# An antibody Fv against a phage tail assembly protein

A lone tryptophan sits in the last helix of the target, a phage tail assembly protein from Pseudomonadota. The site considered here takes in that helix, a neighbouring loop and several aspartates.

Target sequence: MSISIKKLSDDVFEVIVAKTSTTTHTVTVTDQSLTDLTDDNATKVQLLEFSFNFLLEREPNTSILSSFDINVISRYFSDYRDEVTRWCDES

Starting Fv: VH: QITLKESGPTLVKPTQTLTLTCTFSGFSLDTDDVQLSWIRQPPGKALEWLASIVSERRKSNNPSLKSRLTVTKDTSKNQVVLTMTNMDPVDTATYYCARRPLPRNEPNGPDVWGQGTLVTVSS VL: DIQMTQSPSSLSTSVGDRVTITCRASQGIRRNLAWYQQKPGKAPKLLIYAASKLQSGVASRFSGSGSGTDFTFTISSLQPEDVATYFCQQRKSSQYTFGQGTKLEIK

Predicted starting complex, target first:
């Protein structure tokens, strides 16, 4: 299983999850979302990689939305914001 | 090796606009995840943050000075430029540029500073 | 706006002594605090980041601790070359705030 991330624009990224079924996701990460989630202690690519690992621990890649804003994750998983904070603080 | 160097006028008259240039090497603002900041220090006083830039869309200014400050980058010259309008004698200070890495588990404040340049504002 | 209050403002002590400097934030900043050394006429030098992590190339006699609002910087055994001003720095919501500094001198 691999996760690859390609920047499409300043705020929009393509995330490809390669498993037995390969899925492609278009994810929006604004500067405000990055600051709100990480206090600028991570990059957008680092946040996306963490976020897809978080999602894949909880659901198959075929259940992840094909297009979404990063903030949608916290609507479905109430522990997401706390897990991002813990991840930023870990060494 | 990462270096930063401030350049610009050392004497400015009240009301004039100050333009300072930070020339850097050892990293790229376009391809590396870094933030450049302008920070000043009046003689004998605490450091004061002025402005920061990551990209042309990702900038921040000190709210107490925001209308006076413009920060831009010129990637082709490895430079970041600070413009500060309506200079006053209280703005006399050493002006530094400094960089901070953005990635997780890296320093959460400036880890490389320029040598600084003293700007005196007087008639 | 988050204010940083350092204590003491100045300190005069002997070579070999343990030095302790404190910094208090006006609101919680978790571990988002750095310590700098600045000698006259020189740019600041980063010593400690993330409250307690030693910057590469910095002597192990320097250390930091704390989280939330109360932070401590320690020099375990003062050396002559440590004469400088030391200050803390926080960054939250894109804004940096610096402590007013502690001037360290040798008796």
């Amino acid at each position: 299983m691999s996760i690859s991330i390609k920047k499409l624009s300043d705020d929009v990224f393509e995330v490809i999850v390669a498993k037995t079924s390969t899925t492609t996701h278009t994810v929006t990460v604004t500067d405000q979302s990055l600051t709100d989630l990480t206090d600028d202690n991570a990059t957008k690519v680092q946040l996306l990689e963490f976020s897809f690992n978080f999602l894949l621990e909880r659901e198959p890649n075929t259940s992840i939305l094909s297009s979404f804003d990063i903030n949608v994750i916290s609507r479905y998983f109430s522990d997401y914001r706390d897990e991002v904070t813990r991840w930023c603080d870990e060494s | 090796q990462i270096t930063l160097k401030e350049s610009g006028p050392t004497l400015v008259k009240p009301t004039q606009t100050l333009t300072l240039t930070c020339t850097f090497s050892g990293f790229s603002l376009d391809t590396d995840d870094v933030q450049l900041s302008w920070i000043r220090q009046p003689p004998g006083k605490a450091l004061e943050w002025l402005a920061s830039i990551v990209s042309e869309r990702r900038k921040s200014n000190n709210p107490s000075l925001k209308s006076r400050l413009t920060v831009t980058k010129d990637t082709s010259k490895n430079q970041v430029v600070l413009t500060m309008t309506n200079m006053d004698p209280v703005d006399t200070a050493t002006y530094y540029c400094a960089r901070r890495p953005l990635p997780r588990n890296e320093p959460n404040g400036p880890d490389v500073w320029g040598q600084g340049t003293l700007v005196t504002v007087s008639s | 706006d988050i204010q940083m209050t350092q204590s003491p403002s100045s300190l005069s002590t002997s070579v070999g002594d343990r030095v302790t400097i404190t910094c208090r934030a006006s609101q919680g900043i978790r571990r988002n605090l750095a310590w700098y050394q600045q000698k006259p006429g020189k740019a600041p030098k980063l010593l400690i980041y993330a409250a307690s992590k030693l910057q590469s190339g910095v002597a192990s006699r320097f250390s930091g601790s704390g989280s939330g609002t109360d932070f401590t910087f320690t020099i375990s055994s003062l050396q002559p070359e440590d004469v400088a001003t030391y200050f803390c720095q926080q960054r939250k919501s894109s804004q940096y705030t610096f402590g007013q500094g502690t001037k360290l001198e040798i008796k």

All structures and effects on binding described here come from computational prediction, and none has been measured in a laboratory. Residues are numbered sequentially along each chain, rather than by an antibody scheme.

In the starting model, heavy-chain CDR-H3 lies against the target's Asp39–Thr43 loop and reaches target Trp87. CDR-H2 meets target Asp10, Asp31 and Asp40, while light-chain residues touch the same loop and the target's C-terminal end. Each step mutates the parent sequence, meaning the best design up to that point.

## CDR-H3 and the charged residues around it

Versus the parent sequence, the heavy-chain Asp33→Trp + Pro103→Glu + Arg104→Ser variant is predicted to be a much weaker binder. In the parent, heavy-chain Asp33 and Pro103 rest against target Thr43. Heavy-chain Arg104 lies on target Ala42 and Trp87, hydrogen-bonds to Gln46 and Trp87, and forms a salt bridge with Glu90. The variant cannot be placed reliably, and the loss cannot be assigned to any one mutation.

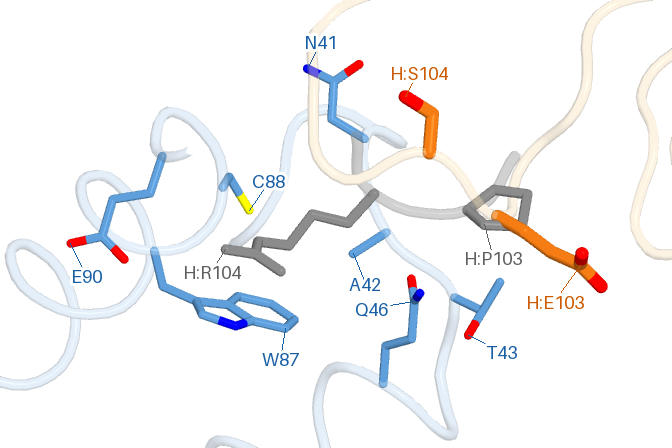
Heavy-chain Arg104→Ser and Pro103→Glu overlaid on the parent pose near target Thr43, Trp87 and Glu90, with old side chains gray, new ones orange and target residues blue. Each close-up shows one of several predicted models, with close polar atoms joined by dashes; the text goes by what most predictions agree on, which may be fewer bonds.

The thing to know about heavy-chain Asn105→Leu is that it greatly weakens the modelled interaction. The asparagine sits against Ser91, the target's last residue, whereas leucine leaves the Fv without a dependable binding mode. A larger, nonpolar side chain may fit poorly beside this polar chain end.

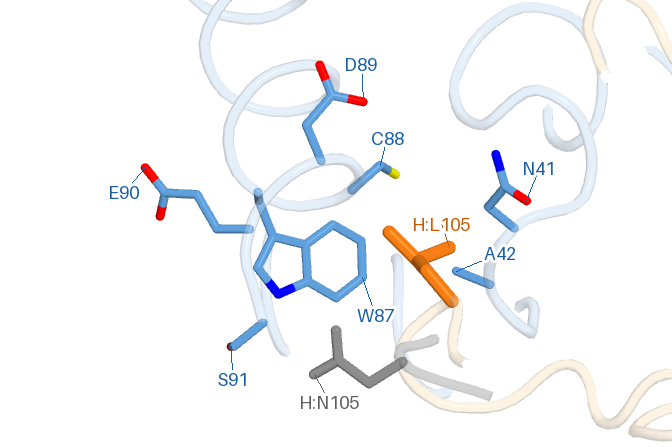
Heavy-chain Asn105→Leu beside target Asn41, Ala42 and the stretch from Trp87 to Ser91.

Consider heavy-chain Arg58→Ile + Arg104→Gly + light-chain Lys53→Arg. Relative to the parent sequence, predicted affinity is sharply lowered. Heavy-chain Arg58 normally leans on target Asp31 and pairs with Asp40, while light-chain Lys53 touches target Ser91. No trustworthy complex emerges for the variant. Removing two salt-bridging arginines from an acidic site is a plausible cause, although this step separates none of the mutations.

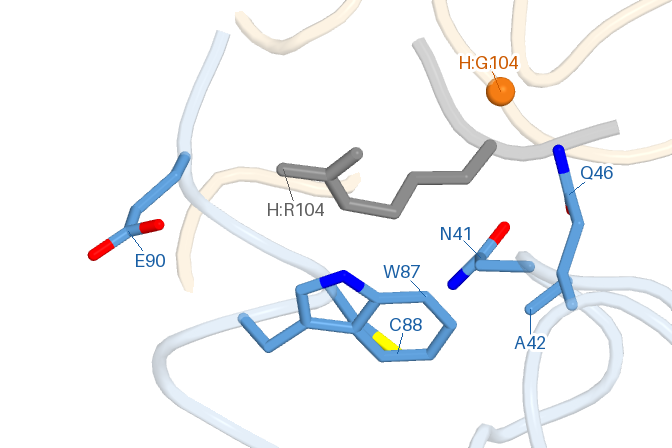
Heavy-chain Arg104→Gly overlaid on the parent pose near target Ala42, Gln46, Trp87 and Glu90.

Against the parent sequence, the heavy-chain Pro103→Lys variant is expected to be the stronger binder. Lysine rests on target Thr43 just as proline does, and light-chain Arg30 picks up a contact with target Thr85. The lysine forms no salt bridge, so the benefit may come from freeing the loop backbone from proline's ring. This mutation is carried forward.

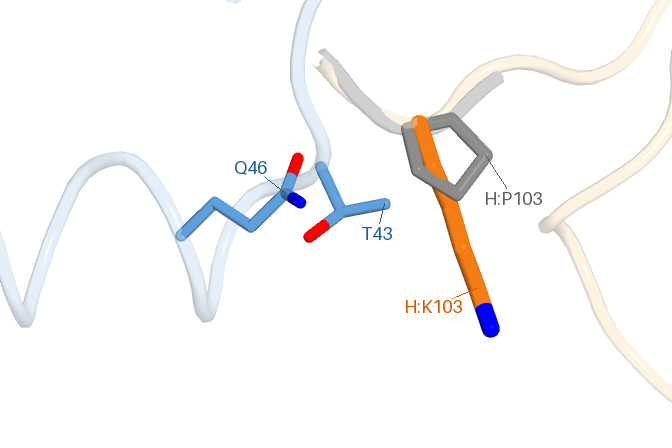
Heavy-chain Pro103→Lys next to target Thr43 and Gln46.

The main point about heavy-chain Arg58→Lys + Arg104→Ser + light-chain Arg30→Glu is that it severely weakens computed binding. In the parent, light-chain Arg30 forms a salt bridge with target Asp89, where glutamate would be expected to meet repulsion. The heavy-chain mutations also replace the side chains that meet target Asp40 and Trp87. With the variant's placement uncertain, any of the three could be responsible.

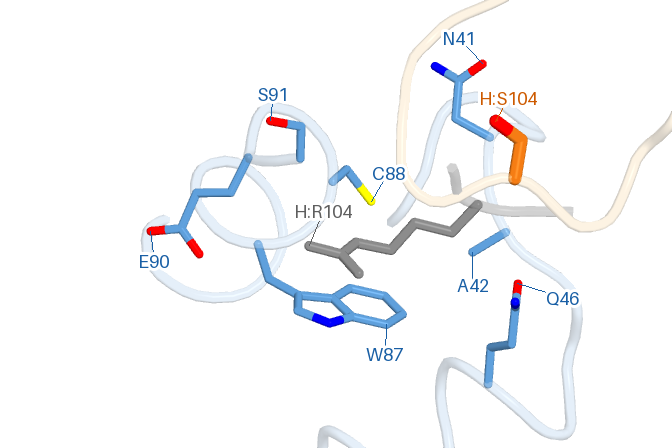
Heavy-chain Arg104→Ser superimposed on the parent pose among target Ala42, Gln46, Trp87 and Ser91.

Take heavy-chain Asn105→Gly. Relative to the parent sequence, predicted affinity is raised. The asparagine by now only grazes target Glu90 and Ser91, and glycine just brushes Ser91. Nearby, heavy-chain Arg104 trades a hydrogen bond to the target Glu90 backbone for contact with Ser91, and light-chain Lys53 gains a hydrogen bond to that serine's backbone. Together with the leucine result, this suggests that less bulk here lets the neighbours settle against the target's tail. The glycine joins the parent sequence.

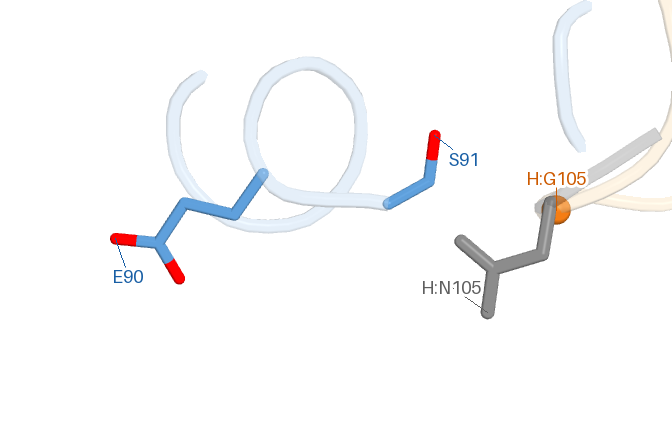
Heavy-chain Asn105→Gly beside target Glu90 and Ser91.

## The light-chain flank and the target's Asp39–Thr43 loop

Versus the parent sequence, the light-chain Gln55→His variant is predicted to bind about equally well. Neither side chain keeps up a contact with the target, which probably explains why the exchange matters so little. The parent retains glutamine.

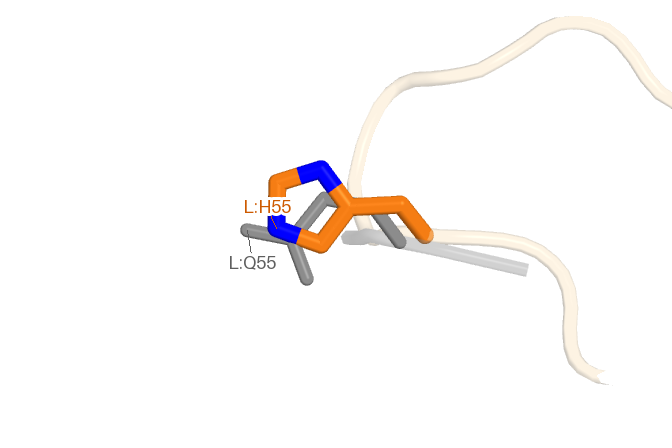
Light-chain Gln55→His, with no target residue near enough to be drawn.

The thing to know about heavy-chain Leu102→Glu is that it leaves modelled binding essentially unchanged. Both residues make a backbone-to-backbone hydrogen bond with target Ala42, which needs no particular side chain. Glutamate also presses against target Asp40, bringing two negative charges together. New contacts elsewhere may offset that cost: heavy-chain Asp33 meets target Thr43, and heavy-chain Arg100 hydrogen-bonds to target Asn41. The mutation is not kept.

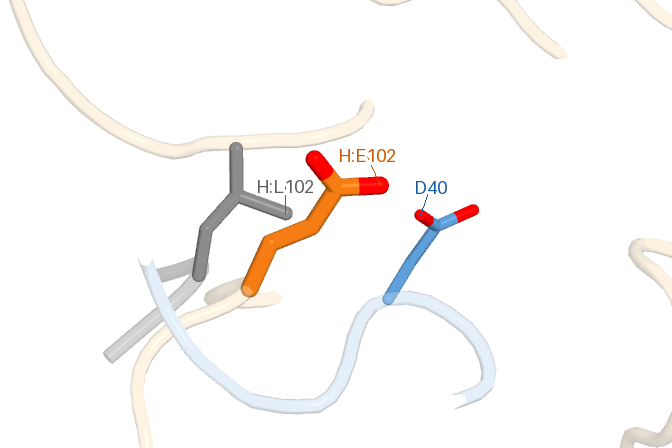
Heavy-chain Leu102→Glu next to target Asp40.

Consider heavy-chain Arg58→Leu + light-chain Arg31→Leu + Lys53→Glu. Expected affinity falls far below that of the parent sequence. Heavy-chain Arg58 had paired with target Asp40, light-chain Arg31 had skimmed target Asp89, and light-chain Lys53 had bonded to the target Ser91 backbone. The variant finds no convincing pose. Losing three positive charges and adding a negative one probably suits this acidic surface badly, though the individual shares are unknown.

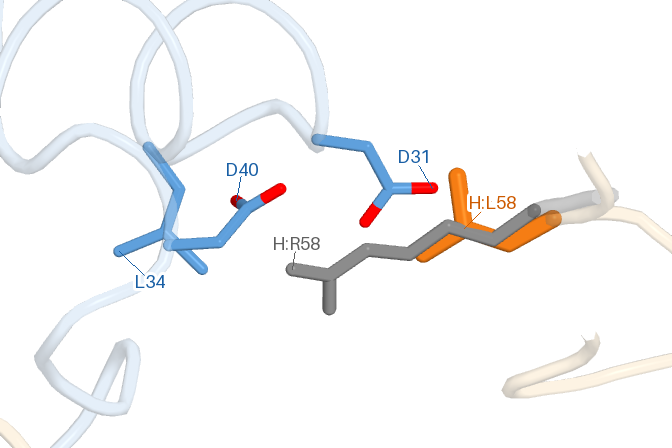
Heavy-chain Arg58→Leu overlaid on the parent pose near target Asp31, Leu34 and Asp40.

Compared with the parent sequence, the light-chain Asn32→Ser variant is computed to be about as good a binder. Asparagine hydrogen-bonds to target Asp39 and Asn41, while the shorter serine holds no lasting contact. Those bonds appear dispensable, perhaps because water can satisfy the same polar groups. Asparagine stays in the parent.

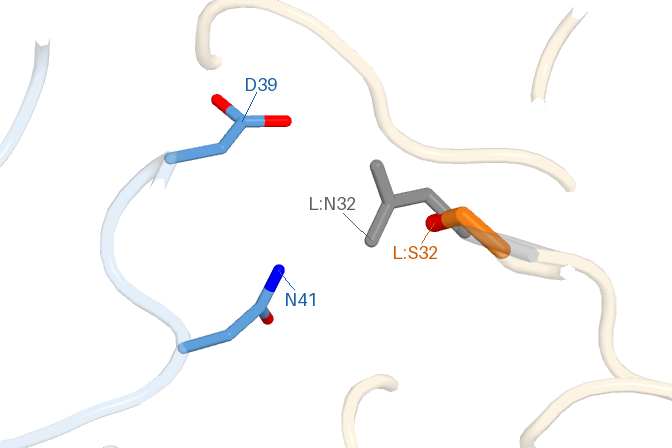
Light-chain Asn32→Ser beside target Asp39 and Asn41.

The main point about heavy-chain Lys103→Glu is that it leaves predicted affinity about where it is. Lysine lies against target Thr43, and glutamate makes only glancing contact with target Asn41, Thr43 and Gln46. Since reversing the charge is tolerated, the earlier gain here more likely reflects losing proline than adding a positive group. Lysine is retained.

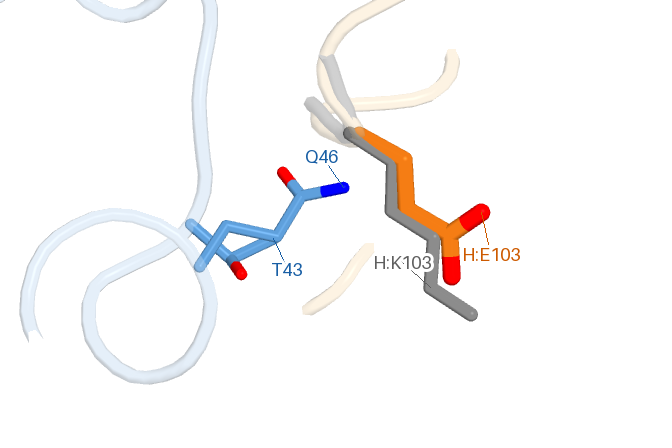
Heavy-chain Lys103→Glu near target Thr43 and Gln46.

## CDR-H3 between the target's loop and last helix

Take heavy-chain Arg100→Leu + Gly105→Tyr + light-chain Arg30→Ser. Relative to the parent sequence, modelled affinity is greatly lowered. Leucine cannot reproduce the hydrogen bond from heavy-chain Arg100 to the target Asp40 backbone, and serine cannot replace the light-chain salt bridge to target Asp89. Tyrosine puts a large ring where glycine sits beside target Ser91. Each could hurt, but there is no reliable structure to tell them apart.

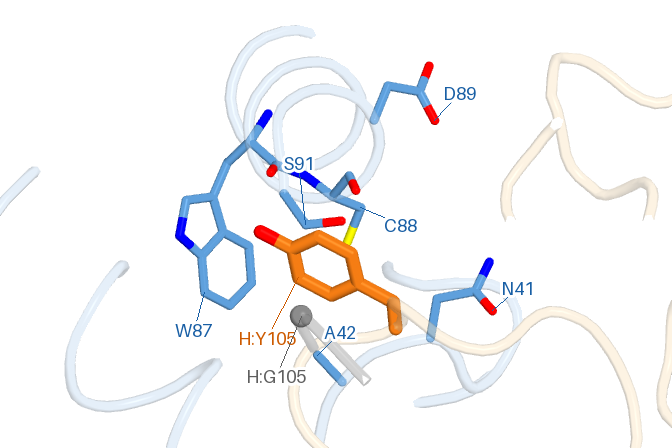
Heavy-chain Gly105→Tyr superimposed on the parent pose near target Asn41, Trp87, Cys88 and Ser91.

Versus the parent sequence, the heavy-chain Pro101→Ser + Arg104→Val + Asn108→Gly variant is predicted to be the stronger binder. Valine preserves the arginine's backbone hydrogen bonds with target Asn41 and Gln46, but loses the bond to the Trp87 backbone. It still nestles against target Ala42, Trp87 and Ser91, and now against Gln46 and Cys88 too. A compact, branched side chain plausibly suits this partly nonpolar patch.

Before and after, heavy-chain position 101 has no persistent target contact and position 108 only skims target Asn41, though both could reshape the loop. Elsewhere, heavy-chain Asp32 gains a salt bridge with target Lys7, heavy-chain Arg100 bonds to target Asn41, and heavy-chain Lys103 shifts from target Thr43 to Gln46. Light-chain Arg30 and Asn32 let go of target Thr85 and Asn41, respectively. The credit belongs to the combination, and all three mutations are carried forward.

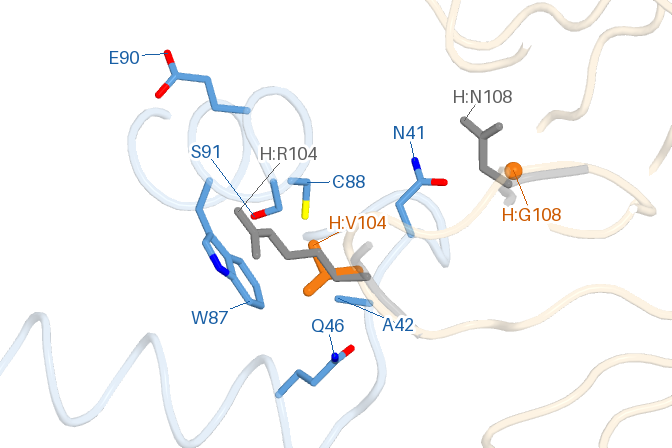
Heavy-chain Arg104→Val and Asn108→Gly with target Asn41, Ala42, Gln46, Trp87 and Cys88.

The thing to know about heavy-chain Val104→Arg + light-chain Lys92→Arg + Gln95→Pro is that it greatly weakens the computed interaction. The restored heavy-chain arginine regains its bond to the target Trp87 backbone but gives up valine's packing against Gln46 and Cys88. Light-chain Arg92 turns a faint contact with target Asp39 into a salt bridge, and light-chain position 95 still has no stable contact.

Around them, light-chain Arg30 switches from target Asp89 to Asp39, light-chain Arg31 takes over target Asp89, and light-chain Arg91 loses its bond to the target Asp39 backbone. Added salt bridges evidently guarantee nothing. Poorer packing or a proline-induced change in CDR-L3 may outweigh them, but the contacts do not settle the cause.

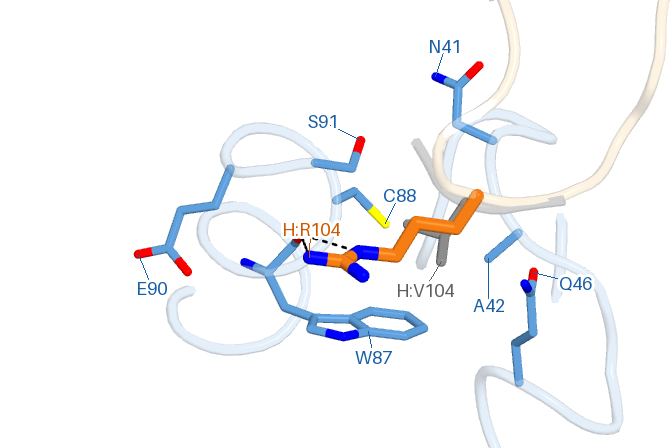
Heavy-chain Val104→Arg among target Ala42, Gln46, Trp87, Cys88 and Ser91.

## The contacts around target Asp40

Consider heavy-chain Arg100→Tyr. Relative to the parent sequence, predicted affinity drops steeply. Arginine hydrogen-bonds to the backbone of target Asp40 and to Asn41, whereas tyrosine maintains no contact. Light-chain Arg91 picks up the target Asp40 backbone and light-chain Arg30 returns to target Thr85, apparently without making up the difference. The position seems to need arginine's reach and hydrogen-bond donors.

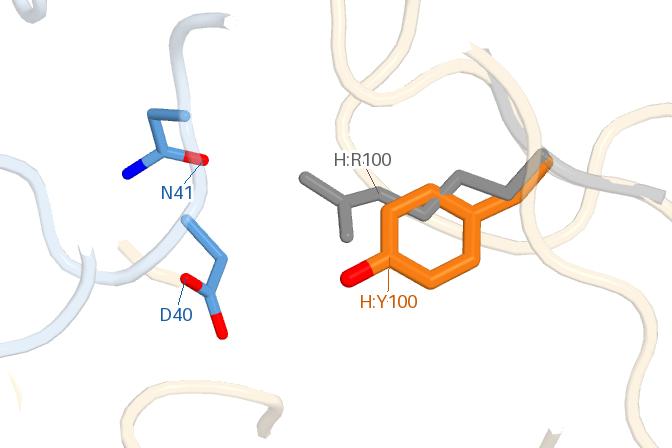
Heavy-chain Arg100→Tyr beside target Asp40 and Asn41.

Against the parent sequence, the heavy-chain Gly105→Asp + light-chain Arg30→Gly + Ser93→Tyr variant is expected to be a far weaker binder. In the parent, light-chain Ser93 hydrogen-bonds to target Asp39 and Asp40, and light-chain Arg30 pairs with target Asp89. The variant's position on the target is unresolved. Crowding by tyrosine, the missing salt bridge and a new carboxylate near the target's acidic tail are all possible causes.

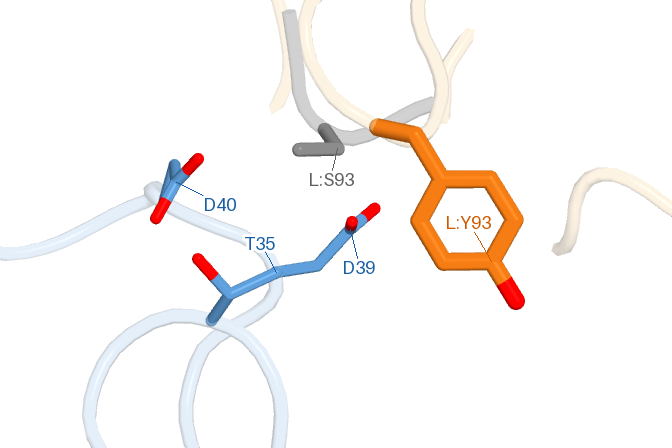
Light-chain Ser93→Tyr overlaid on the parent pose near target Thr35, Asp39 and Asp40.

The main point about heavy-chain Arg58→Gln is that it drastically weakens predicted binding. Arginine lies along target Asp31 and forms a salt bridge with Asp40, and with glutamine no well-defined complex is found. Earlier replacements here all came with other mutations, so this step isolates the position. A shorter, neutral side chain appears insufficient between these aspartates, even though it can still form hydrogen bonds.

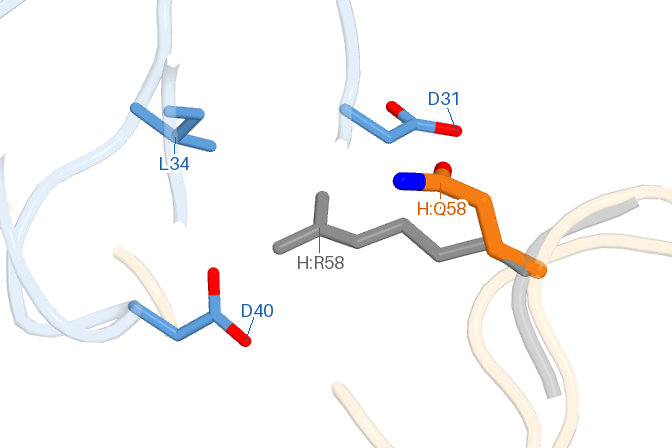
Heavy-chain Arg58→Gln superimposed on the parent pose near target Asp31, Leu34 and Asp40.

## The interface as a whole

The best design overall carries heavy-chain Pro101→Ser + Pro103→Lys + Arg104→Val + Asn105→Gly + Asn108→Gly, all in CDR-H3. It is predicted to bind far better than the starting Fv, and its interface is modelled with confidence.

Final Fv: VH: QITLKESGPTLVKPTQTLTLTCTFSGFSLDTDDVQLSWIRQPPGKALEWLASIVSERRKSNNPSLKSRLTVTKDTSKNQVVLTMTNMDPVDTATYYCARRSLKVGEPGGPDVWGQGTLVTVSS VL: DIQMTQSPSSLSTSVGDRVTITCRASQGIRRNLAWYQQKPGKAPKLLIYAASKLQSGVASRFSGSGSGTDFTFTISSLQPEDVATYFCQQRKSSQYTFGQGTKLEIK

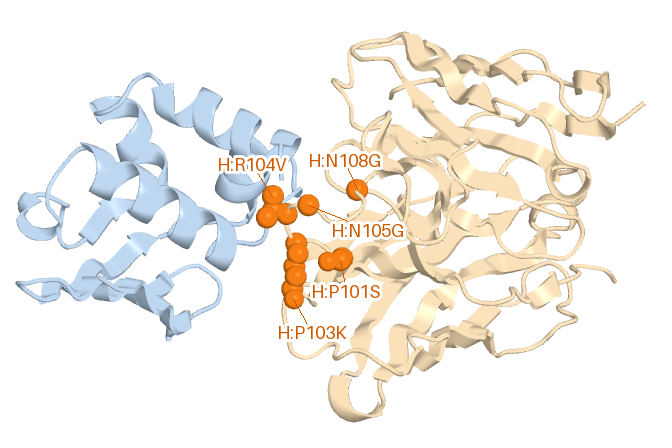
The final complex, with the target pale blue, the Fv pale orange and the side chains that differ from the start as orange spheres.

The predictions favor a binder that meets this target's acidic surface with arginines. The clearest cases are heavy-chain Arg58, paired with target Asp40, and heavy-chain Arg100, bonded to target Asp40 and Asn41. Heavy-chain Arg57 pairs with target Asp10, Asp11 and Asp31, light-chain Arg30 pairs with target Asp89, and light-chain Arg91 and Ser93 hold the target loop, although no step tests these alone.

In CDR-H3, the models favor backbone hydrogen bonds from heavy-chain positions 102 and 104 to target Ala42 and Asn41. Heavy-chain position 103 does better with lysine than proline but is not particular about charge, and position 105 does best with glycine. Heavy-chain Val104 fits against target Trp87 and Cys88, at least alongside heavy-chain Ser101 and Gly108. The mutations tried at heavy-chain position 102 and light-chain positions 32 and 55 make little difference.

The predictions argue against replacing heavy-chain Arg58 or Arg100, adding bulk at heavy-chain position 105 and, less certainly, stripping several positive charges from the face that meets the target's aspartates.